# Fitting a minibinder to a strand edge

An exposed β-strand edge poses a double chemical problem. Its backbone offers hydrogen bonds only to a partner in register, while the side chains around it mix greasy groups that favor burial with charges that favor water. Here the site combined such a strand with nearby helices and loops, and the target was an alcohol dehydrogenase-like C-terminal domain-containing protein from Aspergillaceae.

Target sequence: MGHCLKPRNVATDAVKTSYHAATRRAKVKPGQVAFLFDLGGLGFNALQIVLYRGARVIASDVRAELLDQGAQFGVPREDIVPAGKSVCDFVRERRLQGRIDTTLDFVGMHQTFQDAQHIIRRGGKLLCVGTLDEQNRVDMKIGIQKRLKIVF

Starting minibinder, 67 residues: EDEYIIYLNEKSSKPIMALVVSVLSAKTLEEQRKVFREYAEKLRKQGVKINKLSLKDGAVELEFLEN

Co-folded model of the target and the binder:
Amino acid sequence: MGHCLKPRNVATDAVKTSYHAATRRAKVKPGQVAFLFDLGGLGFNALQIVLYRGARVIASDVRAELLDQGAQFGVPREDIVPAGKSVCDFVRERRLQGRIDTTLDFVGMHQTFQDAQHIIRRGGKLLCVGTLDEQNRVDMKIGIQKRLKIVF
Amino acid sequence: EDEYIIYLNEKSSKPIMALVVSVLSAKTLEEQRKVFREYAEKLRKQGVKINKLSLKDGAVELEFLEN
Repeated sequence: MGHCLKPRNVATDAVKTSYHAATRRAKVKPGQVAFLFDLGGLGFNALQIVLYRGARVIASDVRAELLDQGAQFGVPREDIVPAGKSVCDFVRERRLQGRIDTTLDFVGMHQTFQDAQHIIRRGGKLLCVGTLDEQNRVDMKIGIQKRLKIVF
Repeated sequence: EDEYIIYLNEKSSKPIMALVVSVLSAKTLEEQRKVFREYAEKLRKQGVKINKLSLKDGAVELEFLEN
């Protein structure tokens, strides 16, 4: 424990929490593939943790400078969705269907939440950490067909 | 930790999201548990597929089980 250890969830809403709880709940194993939406503060921390665990990161963000940061910290360029590119198209074109074990959605908006459900393999896990809206839709057909686990 | 076996169908997204938003908006773990149980009881008797809904360490987990 040589430096700042991120605190566990404690009794406040803000602690709901914060950056490491979501990544810890993902339980990404070495050799697995995690797809991260948004490389802002929480997403960038998750990227580093996932890479440290020996897993592959594939990342999407609309901001090219944050994608560049992801590459600088170890995500191969072929695993970065170009800014403006559709996530589903990227996954299809790179033949990643069935190969994404976990999606981590740090945005929580309609489009990223839908994409996160569509690109996961059967039996995969979606962590939704971003802002949630009642209009966000769990696709019950996809969830049932893929036997997804979704963590909010 | 609270766990419920629930039955879901294609119309269940709205009540699930309402549960999620309500639970995550609660200020205390006790309030989260109360809200979770109230919504989960309403969900228990619907649908055609067996699924697990749980509150675990402040997170709501929805697991689509085998059918």

Every structure and binding outcome here was computed, and nothing was measured.

The binder's third strand paired with the target strand running from Leu148 to Phe152, and its first helix lay against target Val138, Met140 and Phe152. Each variant was built on the best design so far, called the template, and compared with it.

## 1. V21E

With V21E, in the binder's first helix, predicted affinity fell. Valine had rested against target Glu134, whereas glutamate only grazed that residue and Leu132. Bringing a carboxylate toward an acidic loop probably discouraged close approach. The template stayed unchanged.

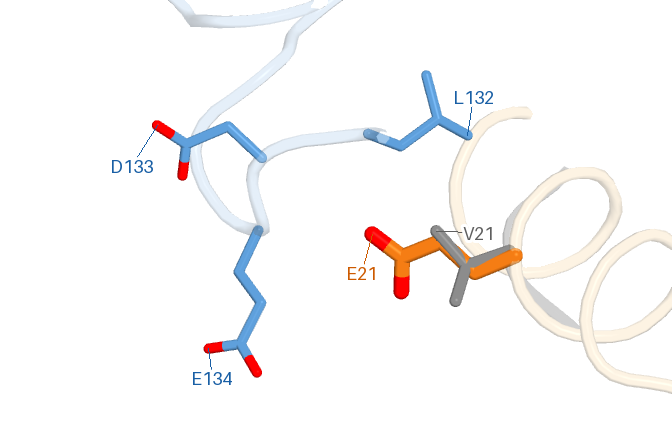
V21E beside target Leu132, Asp133 and Glu134, with the old side chain gray, the new one orange and target residues blue. Throughout, dashed lines are the polar contacts of just the one model drawn; the text follows the consensus of the predictions, so the two can differ.

## 2. F64T

The third-strand mutation F64T underperformed in silico and was dropped. Binder Phe64 had nestled among target Val138, Met140, Gly143, Ile144, Arg147 and Leu148, with a backbone hydrogen bond to Leu148. Threonine kept only the Arg147 contact. The pose shifted, and binder Leu8 and Ser12 left target Met140, suggesting that the ring had anchored its neighbors too.

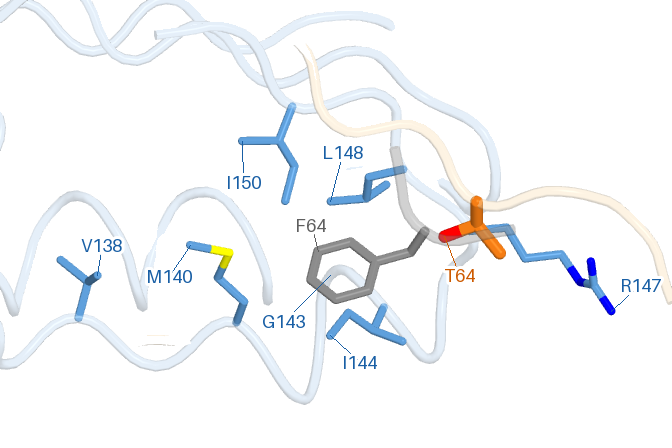
F64T among target Val138, Met140, Gly143, Ile144, Arg147 and Leu148.

## 3. E61M

E61M, on the same strand, was predicted to be neutral and was not kept. Glutamate had formed a salt bridge with target Lys149 and leaned on Val151, while methionine touched only Val151. The ion pair thus seemed dispensable, perhaps because water competes well for exposed charges.

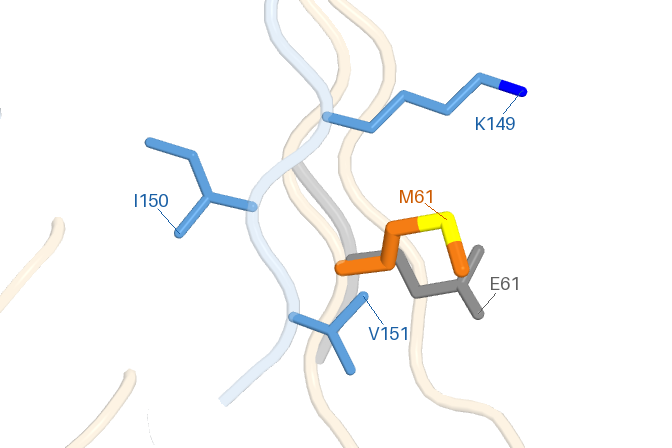
E61M near target Lys149, Ile150 and Val151.

## 4. E66D

Shortening an acid in the binder's tail, E66D, left predicted affinity about level. Aspartate preserved the packing against target Arg147 and added a salt bridge to it. Making an ion pair here mattered as little as breaking one had at position 61, and the template stood.

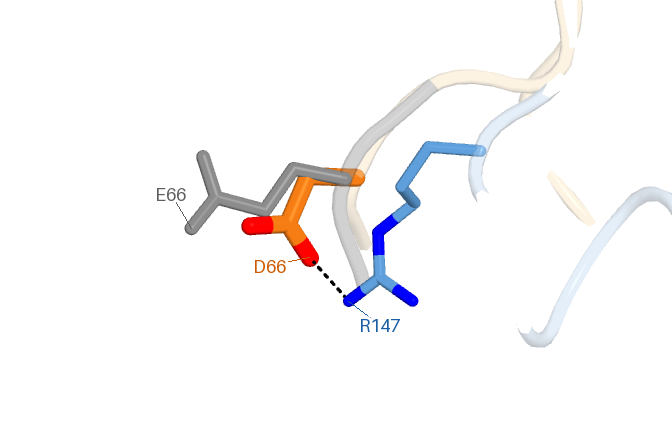
E66D beside target Arg147.

## 5. V20I

V20I, in the first helix, came out about even by the score and was set aside. Isoleucine met target Phe152 as valine had, but binder Met17 and Val60 lost touch with that ring. The extra carbon may simply have redistributed the packing.

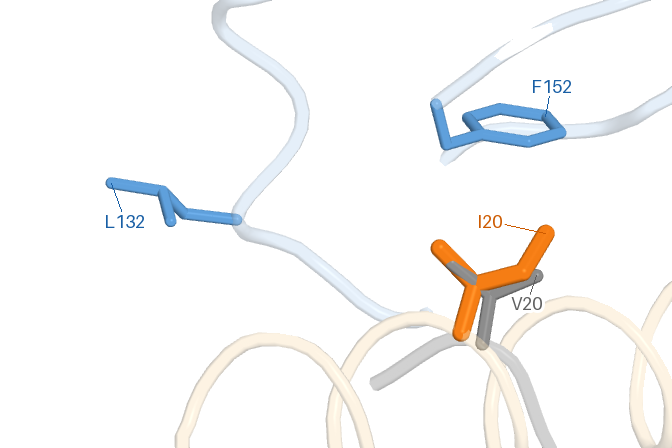
V20I with target Leu132 and Phe152.

## 6. A59L

The third-strand variant A59L was expected to bind about as well as the template, which remained in place. Alanine had touched only target Arg25, whereas leucine also reached target Ala21, Ala22, Val151 and Phe152. Why this broader footprint brought no gain was unclear from the contacts.

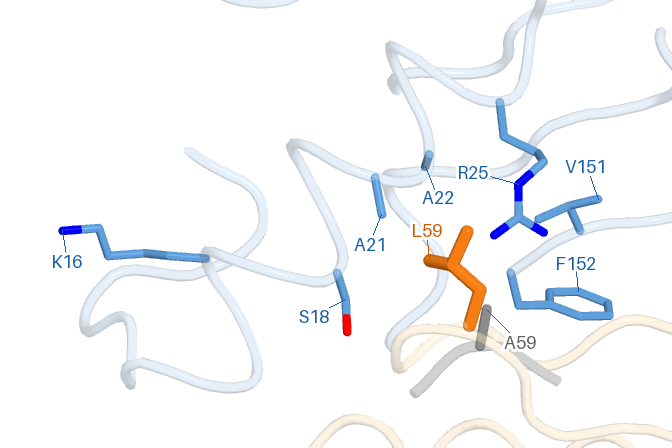
A59L among target Ala21, Ala22, Arg25, Val151 and Phe152.

## 7. K27D, E61R, L62E and F64N

Together, K27D, E61R, L62E and F64N sent predicted affinity sharply down, and all were discarded. No reliable pose emerged. Binder position 27 lay in a loop without steady target contact, but the rest changed the pairing strand: a positive charge replaced the partner of target Lys149, an acid replaced Leu62, and the Phe64 ring vanished. Any of these could have contributed.

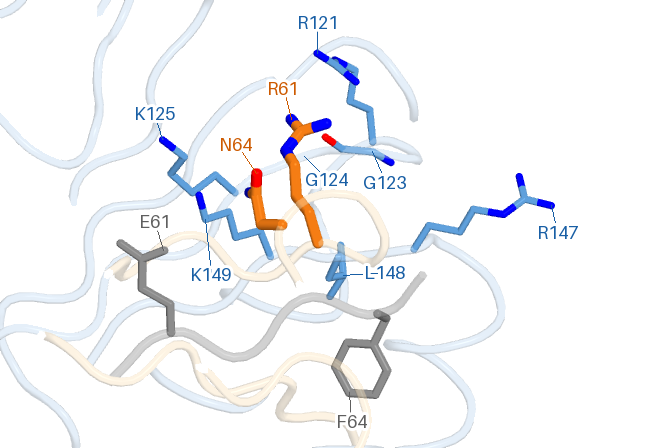
F64N and E61R, laid onto the earlier design's pose, near target Lys125, Arg147, Leu148 and Lys149.

## 8. L62R

L62R alone was predicted to be severely deleterious and was rejected. Binder Leu62 had shared a backbone hydrogen bond with target Ile150, and with arginine no binding mode could be trusted. Strand side chains alternate faces, so position 62 pointed the same way as Phe64, toward nonpolar surroundings that would probably suit a long, charged group poorly.

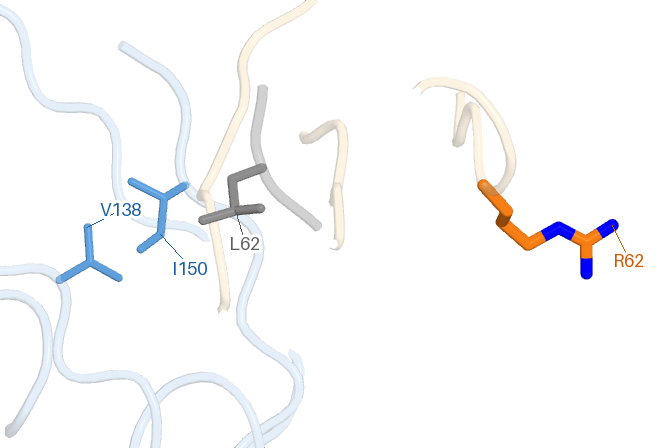
L62R, laid onto the earlier design's pose, near target Val138 and Ile150.

## 9. E10A, L24A, A59Q and L62M

The variant carrying E10A, L24A, A59Q and L62M was far inferior by the score, so the template held. Its placement was uncertain. Previously, the binder's loop residue Glu10 had skimmed target Met140, helical Leu24 had covered Phe152, and strand residues Ala59 and Leu62 had met Arg25 and Ile150. Trimming Leu24 plausibly removed nonpolar cover, but the effects could not be separated.

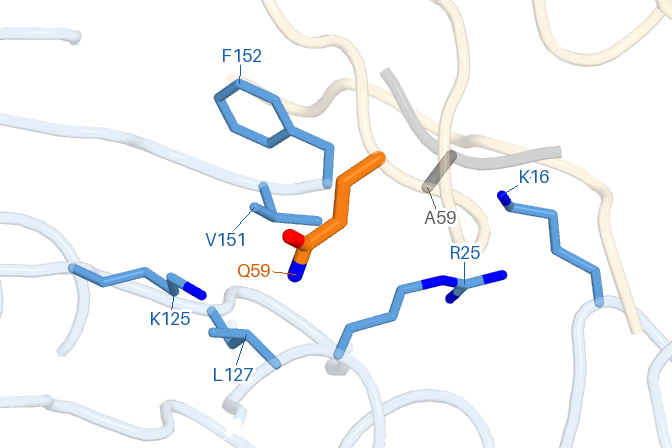
A59Q, laid onto the earlier design's pose, near target Arg25, Val151 and Phe152.

## 10. L8N, V60T, L62I and E63K

Combining L8N, V60T, L62I and E63K gave what was expected to be a much weaker binder, and it went no further. No dependable pose was found. Polar groups replaced first-strand Leu8 and third-strand Val60, which had packed against target Met140 and Phe152, and lysine replaced the glutamate beside target Lys149. With these possible liabilities present, isoleucine at 62 could not be judged.

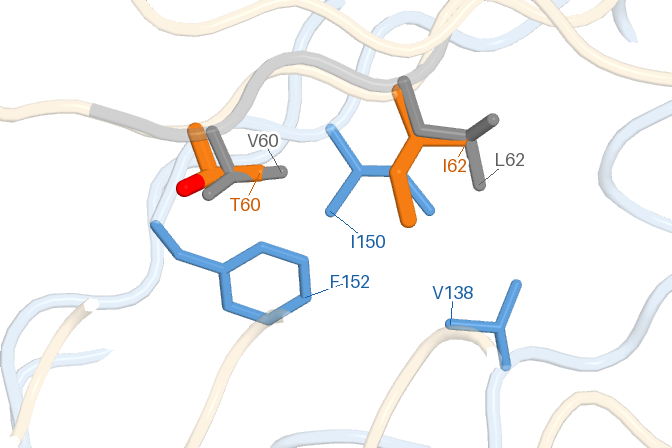
L62I and V60T near target Val138, Ile150 and Phe152.

## 11. I5Y, K11N, K45N and L62V

The set I5Y, K11N, K45N and L62V outperformed the template in silico and replaced it. Binder positions 5, in the first strand, and 11 and 45, in loops, made no lasting target contact before or after. Val62 kept the backbone bond to target Ile150, while binder Val60 stopped packing on Phe152. Valine is compact and favors strands, which may have helped, but no variant isolated its contribution.

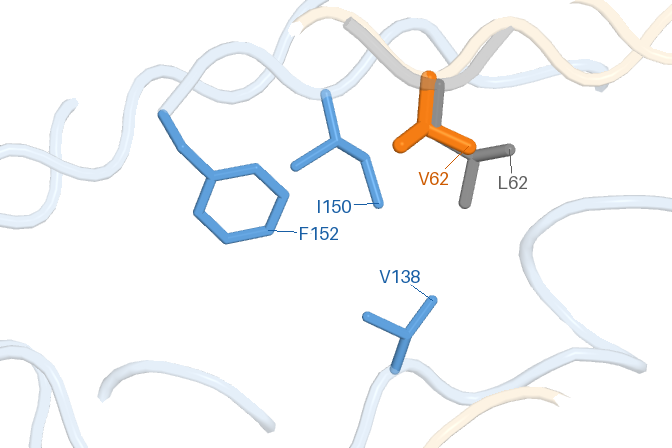
L62V beside target Val138, Ile150 and Phe152.

## 12. I50P

Predicted affinity rose with I50P, in the binder's second strand, and this variant became the template. Neither isoleucine nor proline steadily touched the target, so contacts did not explain the gain. Proline restricts the backbone and might have acted through the binder's own shape.

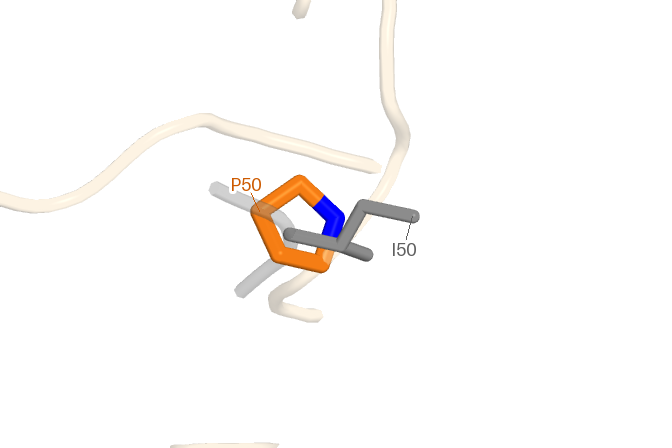
I50P, with no target residue close enough to be drawn.

## 13. M17V

M17V, in the first helix, was predicted to be deleterious and was not adopted. Methionine had spanned target Asn136 and Phe152, while valine merely brushed Asn136 and Val138. Binder Val20 gained a contact with target Leu132, but this apparently could not offset a short, branched replacement for methionine.

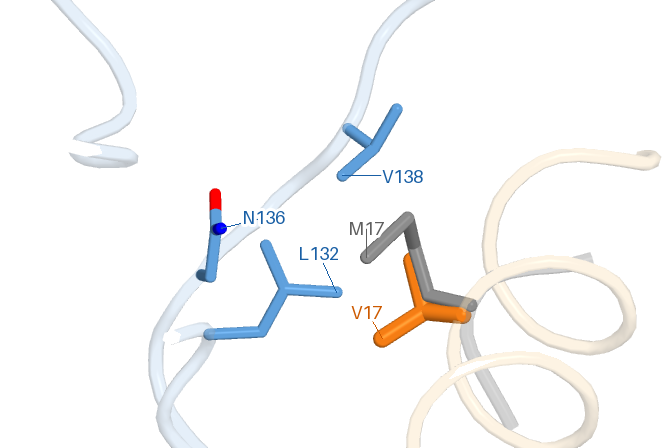
M17V near target Leu132, Asn136 and Val138, with the old binder laid onto the new pose.

## 14. M17L

Leucine at the same position, M17L, also underperformed in silico, leaving methionine in place. It retained target Asn136 and Phe152 and added Val138, while binder Val20 and Val21 picked up target Leu132. Lost contact therefore could not explain the result. Since both replacements were branched, methionine's slender, flexible chain may have fitted the space better.

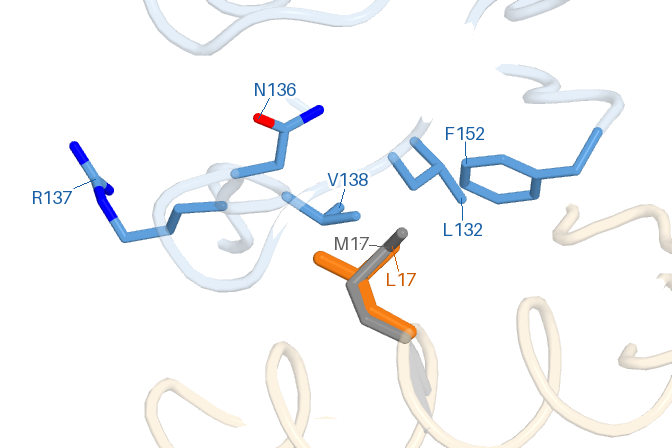
M17L among target Leu132, Asn136, Val138 and Phe152, with the old binder laid onto the new pose.

## 15. F64I

Predicted affinity fell steeply with F64I, and the template kept its phenylalanine. Isoleucine preserved the backbone bond to target Leu148, but of the ring's pocket it reached only Ile144. Binder Ser12 and Glu66 also lost their packing on target Met140 and Arg147. Taken with F64T, this suggested that the pocket needed a large, flat side chain, and that hydrophobicity alone was insufficient.

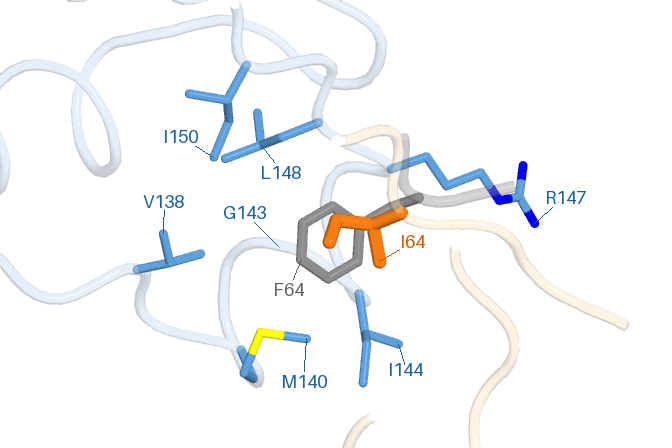
F64I among target Val138, Met140, Gly143, Ile144, Arg147 and Leu148.

## 16. S12G, L24F, K56I and E66T

S12G, L24F, K56I and E66T jointly underperformed by a wide margin in silico, and none was retained. The variant had no credible pose. In the template, helical Ser12 and Leu24 had met target Met140 and Phe152, second-strand Lys56 had grazed Arg25, and Glu66 had by now formed a salt bridge with Arg147. Glycine might have loosened the helix, or phenylalanine crowded the target's ring, but the cause remained unresolved.

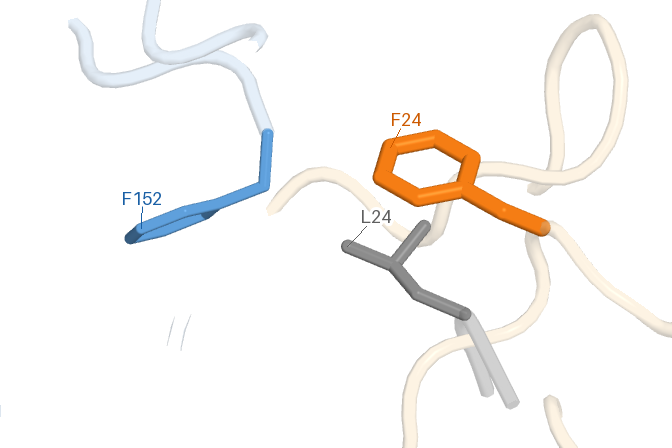
L24F, laid onto the earlier design's pose, beside target Phe152.

## 17. K49Y

The second-strand variant K49Y was superior by the score and became the new template. Lysine had touched target Ile144 in the starting design but no longer did so consistently. Tyrosine settled against it, plausibly because a ring offers a broad, rigid surface to a nonpolar side chain. Binder Ile16, Val21 and Val62 also gained contacts with target Met140, Leu132 and Phe152, respectively.

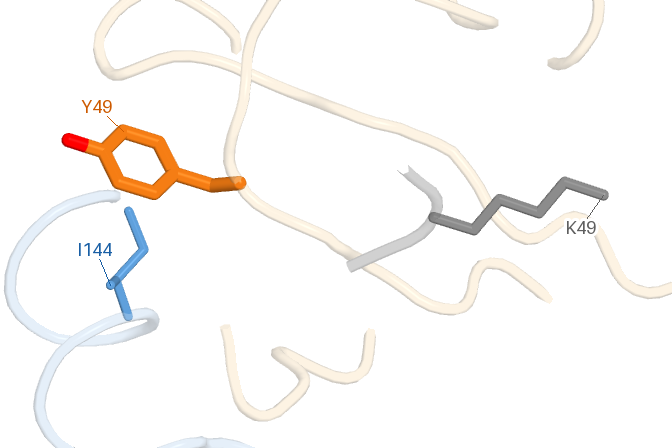
K49Y beside target Ile144, with the old binder laid onto the new pose.

## 18. L8E, E10W, K14W and S25D

With L8E, E10W, K14W and S25D, the design was expected to be a far weaker binder, and the template was kept. Glu8 lost leucine's contact with target Met140, and Trp10 met Ile144 where glutamate had met Lys141. In the helix, previously unengaged position 14 reached target Arg137, while position 25 stayed clear. Binder Ser12 also left Met140, although Ser13 gained it. Disturbed packing there might have outweighed the new tryptophan contacts, though no single mutation could be blamed.

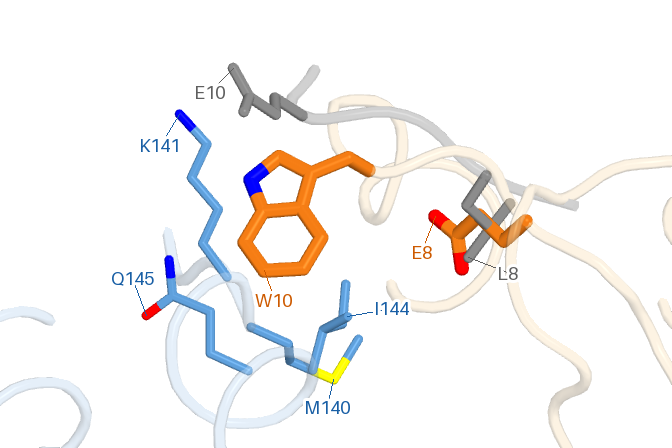
E10W and L8E near target Met140, Lys141, Ile144 and Gln145.

## 19. L8Q, V21I, Y49K and V62L

The combination of L8Q, V21I, Y49K and V62L was predicted to be strongly deleterious and was discarded. Position 8 moved from target Met140 to Ile144, while Lys49 lost tyrosine's hold on Ile144. Ile21 matched valine's contacts with the target loop. Leu62 kept its backbone bond but packed on target Val138 and Ile150 instead of Phe152. Undoing the favorable K49Y probably contributed, though the other mutations may have shared the cost.

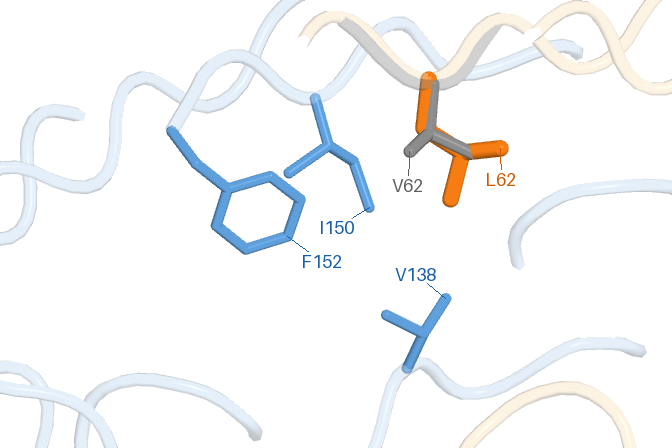
V62L beside target Val138, Ile150 and Phe152.

## The resulting design

The best design was variant 17, which carried I5Y, K11N, K45N, K49Y, I50P and L62V. It far outperformed the starting minibinder in silico, and its interface was predicted with confidence.

Final sequence: EDEYYIYLNENSSKPIMALVVSVLSAKTLEEQRKVFREYAEKLRNQGVYPNKLSLKDGAVEVEFLEN

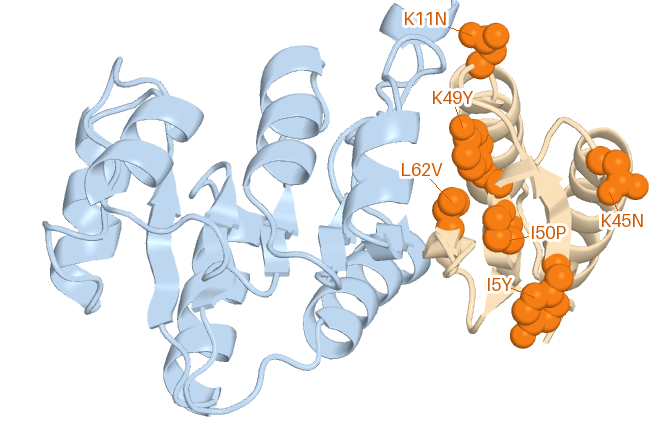
The whole final complex, with the target pale blue, the binder pale orange and side chains that differ from the start as orange spheres.

## What this target wants

The predictions favored a paired strand, with binder positions 60, 62 and 64 hydrogen-bonded to the backbone of target Phe152, Ile150 and Leu148. Position 64 called for phenylalanine over smaller side chains. At 62, arginine was strongly disfavored, and compact valine accompanied an improvement.

Around that strand, the models preferred tyrosine at binder position 49 against target Ile144, unbranched methionine at 17, and valine over an acid at 21, facing the target's acidic loop. Proline at 50 helped without steady target contact. Leucines at 8 and 24, covering target Met140 and Phe152, seemed worth keeping, although they were only ever replaced alongside other mutations.

Binder positions 20, 59, 61 and 66 tolerated the single substitutions tried, and neither an added salt bridge nor a wider footprint guaranteed a gain. Overall, the predictions favored well-fitted nonpolar packing around the paired strand, and argued against shrinking the aromatic anchor or placing a charge on its face of the sheet.